Researcher: The target is a bacterial MarR family transcriptional regulator, with this sequence: MNSSMALSALFLDIFRANALLVAAGDQLVAPLGLTSARWQVLGTVAMAPAPQPVAHIARDMGLARQSVQRLVNELVEAGLVELRENPHHRRSKLVCLTDQGRQAVASIHKLQRPWVDGLATGLDSEKIAIAAEVLQTLRQRLAQSTDESSD

The starting minibinder is: SEQERQEVIALIRQIIAVAQELSAREQALLQEAAEAAGGGEPEGVRGDREDKLRTTQAQLAIALALLPFYTAQLREIDQ

Modeller: Every structure and outcome here is a model's prediction, with nothing measured at the bench.

Researcher: What does A63E do to the binder?

Modeller: It underperforms the starting design badly in silico. Ala63, in helix 2, only grazes the target's Leu12, and with glutamate the binder cannot be placed reliably. A larger, charged side chain may fit poorly beside that hydrophobic residue.

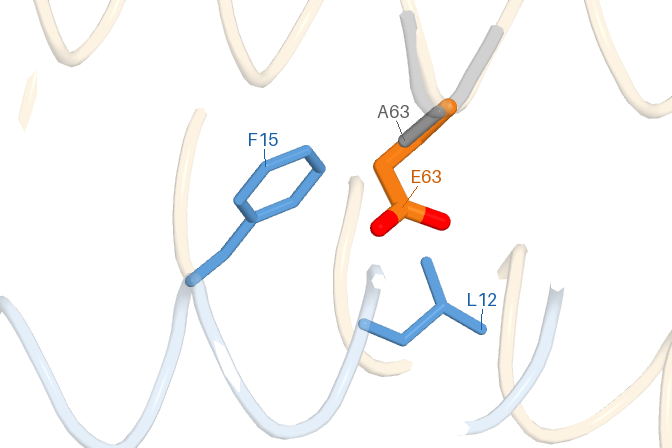
A63E overlaid on the starting pose near target Leu12 and Phe15, with the old side chain gray, the new one orange and target residues blue. Throughout, dashed lines are the polar contacts of just the one model drawn; the discussion ignores those that don't recur across predictions.

Researcher: What about V8L, V18Y and D48E together?

Modeller: This variant also underperforms by a wide margin, and its pose is uncertain. Originally, Val8 rests on the target's Met5, Val18 lies against its Leu12 and Arg16, and Asp48 forms a salt bridge with its Arg70. Without reliable new contacts, the loss cannot be traced to one change.

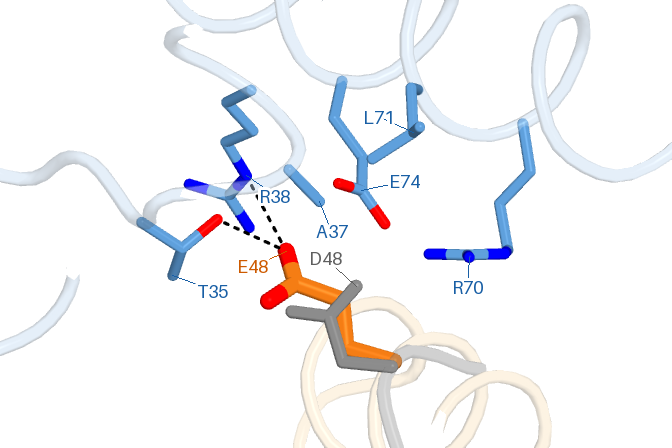
D48E with target Thr35, Ala37, Arg38, Arg70, Leu71 and Glu74.

Researcher: And V8L with E21K and A63P?

Modeller: That heavily underperforms the start. Leu8 still meets the target's Met5, but Lys21 loses Glu21's salt bridge to target Arg16. Pro63 only skims the target's Leu12 and Phe15, while binder Ile15 replaces Gln14 against Leu12. The charge reversal and a proline within a helix are both plausible causes.

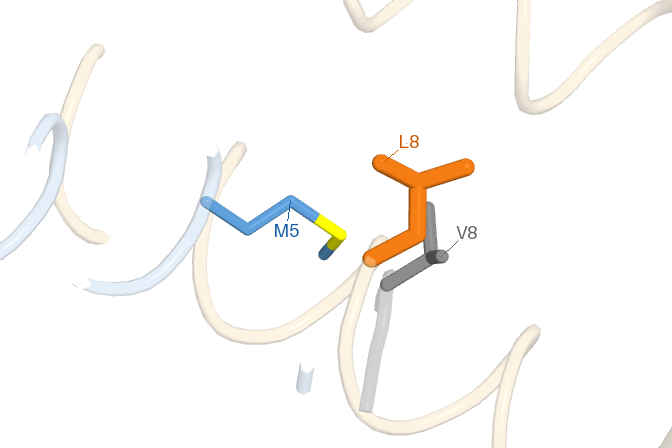
V8L beside target Met5.

Researcher: How does V18I fare?

Modeller: It underperforms. In helix 1, isoleucine touches the target's Leu12 and Arg16 just as valine does, so the contacts don't explain the drop. The starting design remains the best design so far.

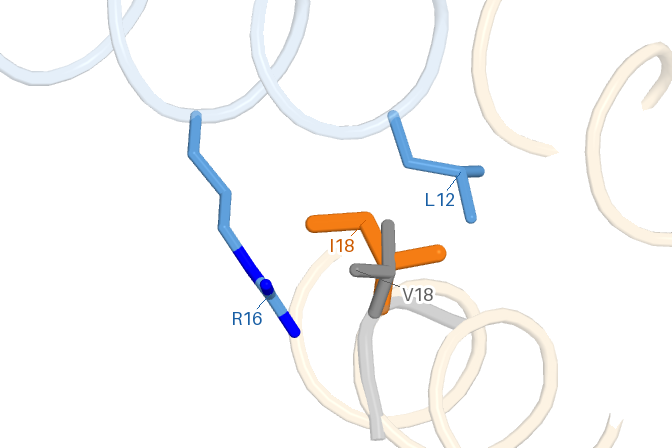
V18I with target Leu12 and Arg16.

Researcher: What happens with Q14K?

Modeller: The variant outperforms the start in silico. Lysine keeps glutamine's contact with the target's Leu12 and adds a salt bridge to its Asp13. A long hydrocarbon stem with a positive tip seems to suit these adjacent hydrophobic and acidic residues. Q14K is carried forward.

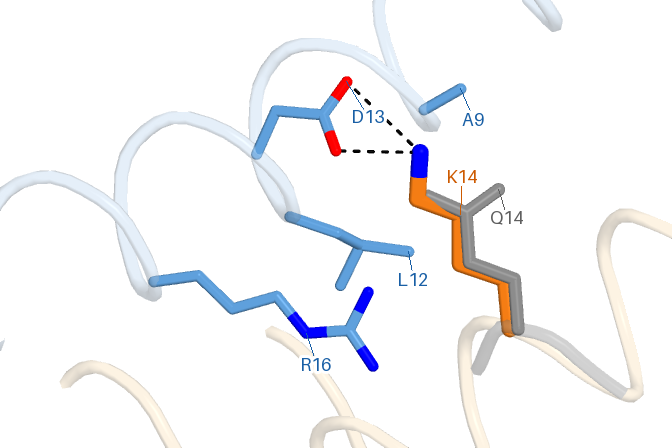
Q14K among target Ala9, Leu12, Asp13 and Arg16.

Researcher: Suppose we add D48E alone?

Modeller: This outperforms the best design so far and is kept. Asp48, in helix 2, pairs with the target's Arg70. Glutamate instead forms a salt bridge with target Arg38, hydrogen-bonds to Thr35, and nestles against Thr35, Ala37 and Leu71. Its extra reach probably explains the gain, although the target's negative Glu74 remains nearby. The earlier combined loss therefore seems to involve the accompanying changes.

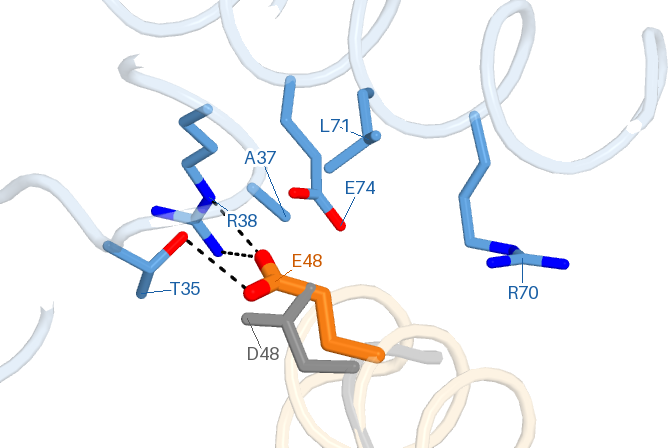
D48E with target Thr35, Ala37, Arg38, Arg70, Leu71 and Glu74.

Researcher: How about K14Y, E21Y and Q73S?

Modeller: Together they underperform the best design so far. Tyr14 covers the target's Ala9, Leu12 and Asp13, hydrogen-bonding to the aspartate, and removes a positive charge near target Arg16. Tyr21 leans on that arginine and Ala19. Both salt bridges disappear, however, which may outweigh the added packing. Ser73 also loses a faint touch on target Met5, and binder Leu66 leaves target Ser8.

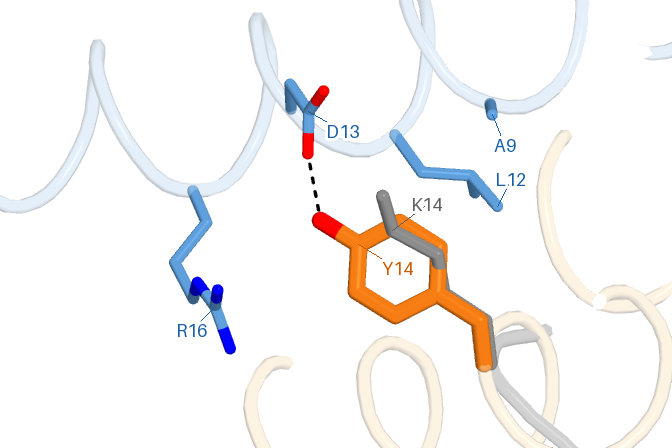
K14Y among target Ala9, Leu12, Asp13 and Arg16.

Researcher: What do E7R, E21K and L66M give?

Modeller: A variant that underperforms severely. Glu7 touches the target's Met1 and hydrogen-bonds to its backbone, whereas Arg7 merely brushes target Met5. Lys21 again gives up the pairing with target Arg16. Met66 extends leucine's contact from target Ser8 to Phe11 and Leu12. Losing the acidic anchors may be responsible, but no change is isolated.

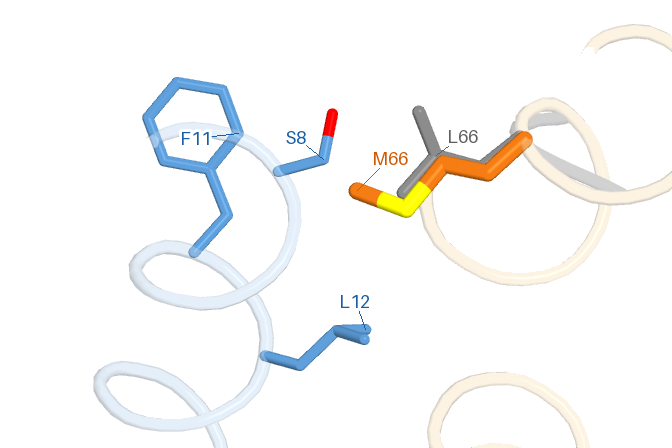
L66M with target Ser8, Phe11 and Leu12.

Researcher: And L11N?

Modeller: It greatly underperforms in silico. Leu11, in helix 1, sits against the target's Met5 and Ala9, which asparagine hardly reaches. Binder Glu7 loses its packing against target Met1, Tyr70 shifts its hydrogen bond from target Ser8 to the Met5 backbone, and Leu66 picks up target Leu12. This patch appears to need a substantial hydrophobic side chain.

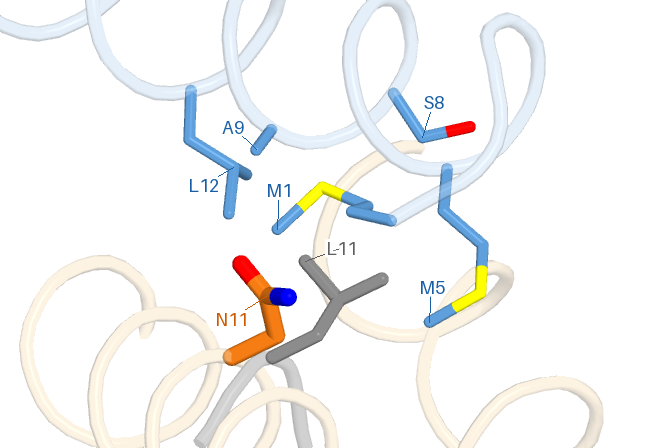
L11N with target Met1, Met5, Ser8, Ala9 and Leu12.

Researcher: Does F69Y make a difference?

Modeller: It roughly matches the best design so far. Neither ring at this helix 2 position makes lasting contact with the target, so the added hydroxyl probably has little to do. Phe69 stays.

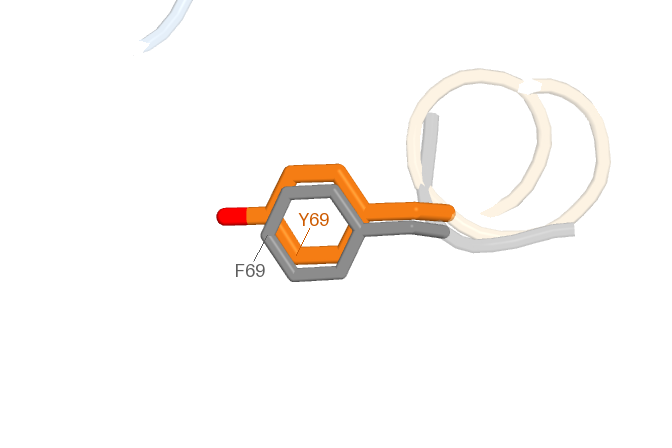
F69Y, with no target residue close enough to be drawn.

Researcher: What comes of E48F?

Modeller: Phenylalanine underperforms glutamate by a long way. The ring lies against the target's Ser36 and Ala37 but cannot supply the hydrogen bond to Thr35 or the salt bridge to Arg38. Binder Gly47 also loses its backbone hydrogen bond to target Arg70. Hydrophobic contact seems a poor substitute for those polar links.

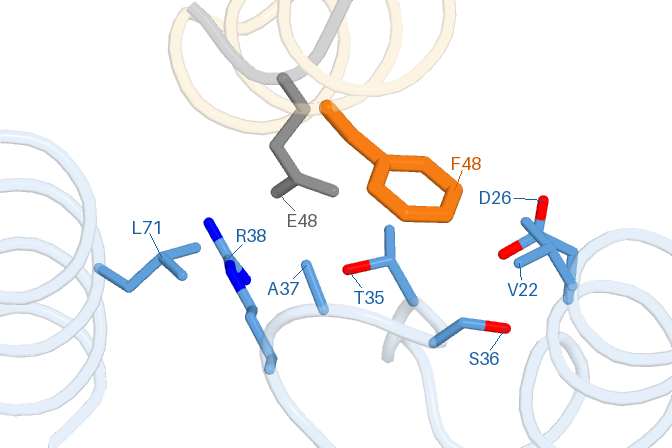
E48F near target Thr35, Ser36, Ala37, Arg38 and Leu71.

Researcher: How do E7L, L11V and Y70E do together?

Modeller: They underperform markedly. Leu7 still touches the target's Met1 but loses the hydrogen bond. Val11 retains target Met5 but not Ala9. Glu70 scarcely meets Met5, where tyrosine covers both it and target Ser8 and hydrogen-bonds to the serine. Binder Leu66 gains target Leu12, yet the combination probably loosens the hold on the start of the target's first helix.

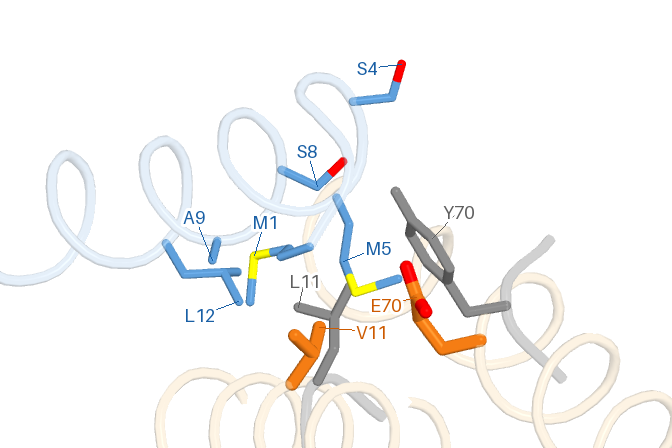
L11V and Y70E near target Met1, Met5, Ser8 and Ala9.

Researcher: And A61Q, P68A and Q73K?

Modeller: In silico, this variant outperforms the best design so far, and all three changes are kept. None of the new residues touches the target consistently, and Gln73's glancing contact with target Met5 is gone, so contacts don't explain the gain. Replacing proline with alanine could steady helix 2, but that is an inference, since the changes come together.

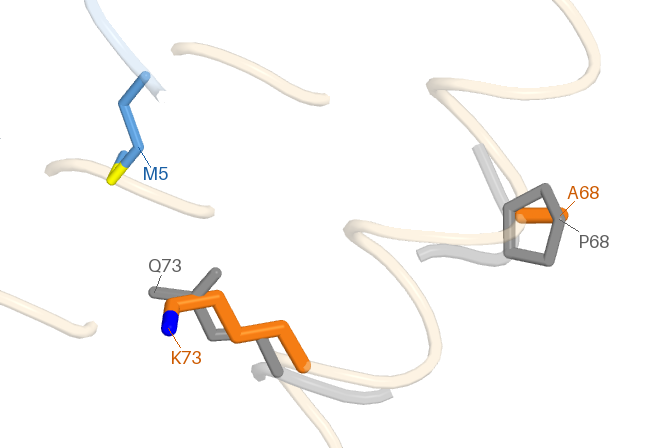
Q73K and P68A, with target Met5.

Researcher: What does D51E do?

Modeller: Glutamate underperforms aspartate here. Asp51, in helix 2, hydrogen-bonds to the target's Ser67 and forms a salt bridge with its Arg70. Glu51 keeps only the hydrogen bond. The longer side chain apparently misplaces the charge, in contrast to position 48.

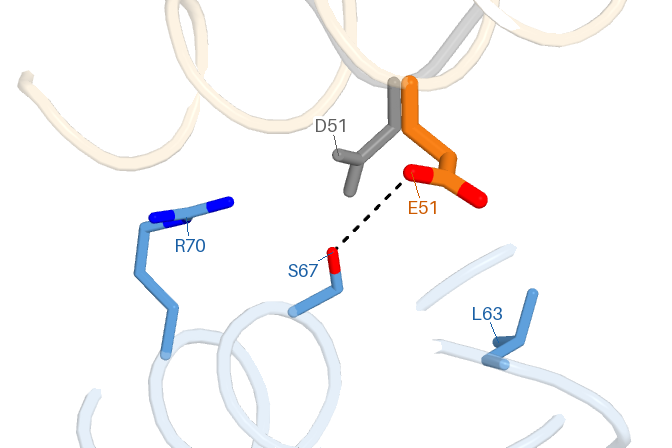
D51E with target Leu63, Ser67 and Arg70.

Researcher: What about E48Y?

Modeller: It underperforms the best design so far by a large margin. Tyrosine hydrogen-bonds to the target's Asp26 and rests against Asp26, Thr35 and Ala37. It gives up glutamate's salt bridge to target Arg38, hydrogen bond to Thr35 and contact with Leu71. A hydroxyl, it seems, cannot stand in for the carboxylate.

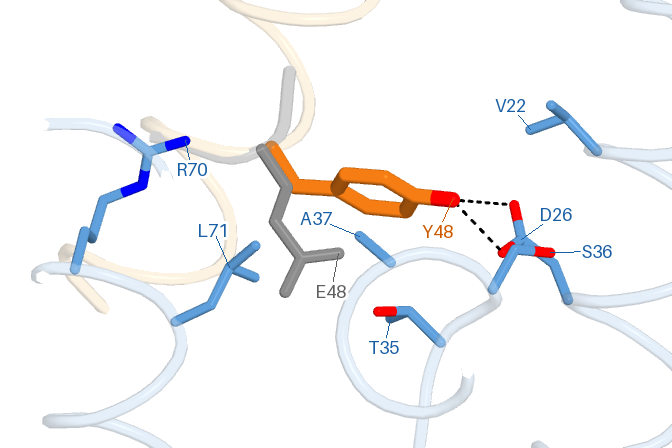
E48Y near target Asp26, Thr35, Ala37 and Leu71.

Researcher: And L11A with E48M and L66I?

Modeller: The combination underperforms sharply, and the binder's pose shifts. Ala11 only grazes the target's Met1 and Met5. Met48 retains target Leu71 without glutamate's polar bonds, while Ile66 adds target Leu12 to Ser8. Binder Glu7 and Val8 lose their methionine partners, as Ile15 meets target Met5 and Leu22 meets target Phe15. Weakening positions 11 and 48 together may let the binder slide, though the blame cannot be divided.

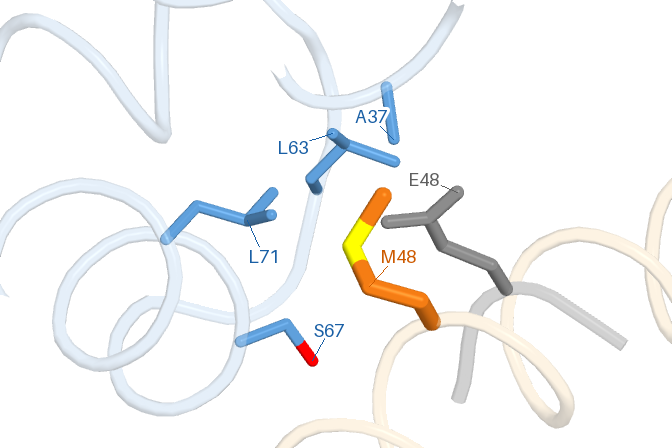
E48M near target Ala37, Leu63, Ser67 and Leu71, with the old binder overlaid on the new pose.

Researcher: Which design is best overall?

Modeller: The one carrying Q14K, D48E, A61Q, P68A and Q73K. It far outperforms the start in silico, with a confidently predicted interface. Its sequence is: SEQERQEVIALIRKIIAVAQELSAREQALLQEAAEAAGGGEPEGVRGEREDKLRTTQAQLQIALALLAFYTAKLREIDQ

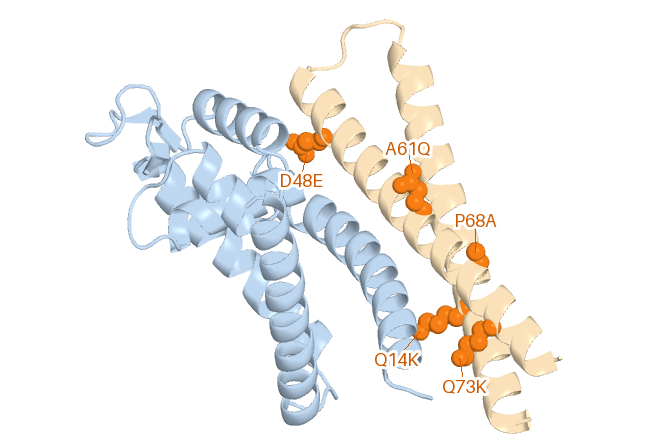
The final complex, with the target pale blue, the binder pale orange and side chains that differ from the start as orange spheres.

Researcher: What does this target want from a binder?

Modeller: The predictions favor hydrophobic cover along the target's first helix. Binder Val8, Leu11, Ile15 and Val18 lie over its Met5, Ala9 and Leu12, with leucine preferred to asparagine at 11 and valine to isoleucine at 18. From helix 2, Gln59 and Ile62 meet target Phe15, while Leu66 and Tyr70 meet target Ser8.

They also favor well-placed charges. Single changes support Lys14 for target Asp13, the longer Glu48 for target Arg38 and Thr35, and the shorter Asp51 for target Arg70 and Ser67. Glu7 at target Met1 and Glu21 at target Arg16 look worth keeping, though they change only in combinations. Lys52 pairs with target Asp26, but no variant probes it.

The predictions argue against aromatic rings at 48, glutamate at 63 and, less directly, smaller residues at 11, lysine at 21 and prolines in helix 2. Extra packing generally does not appear to repay a lost salt bridge.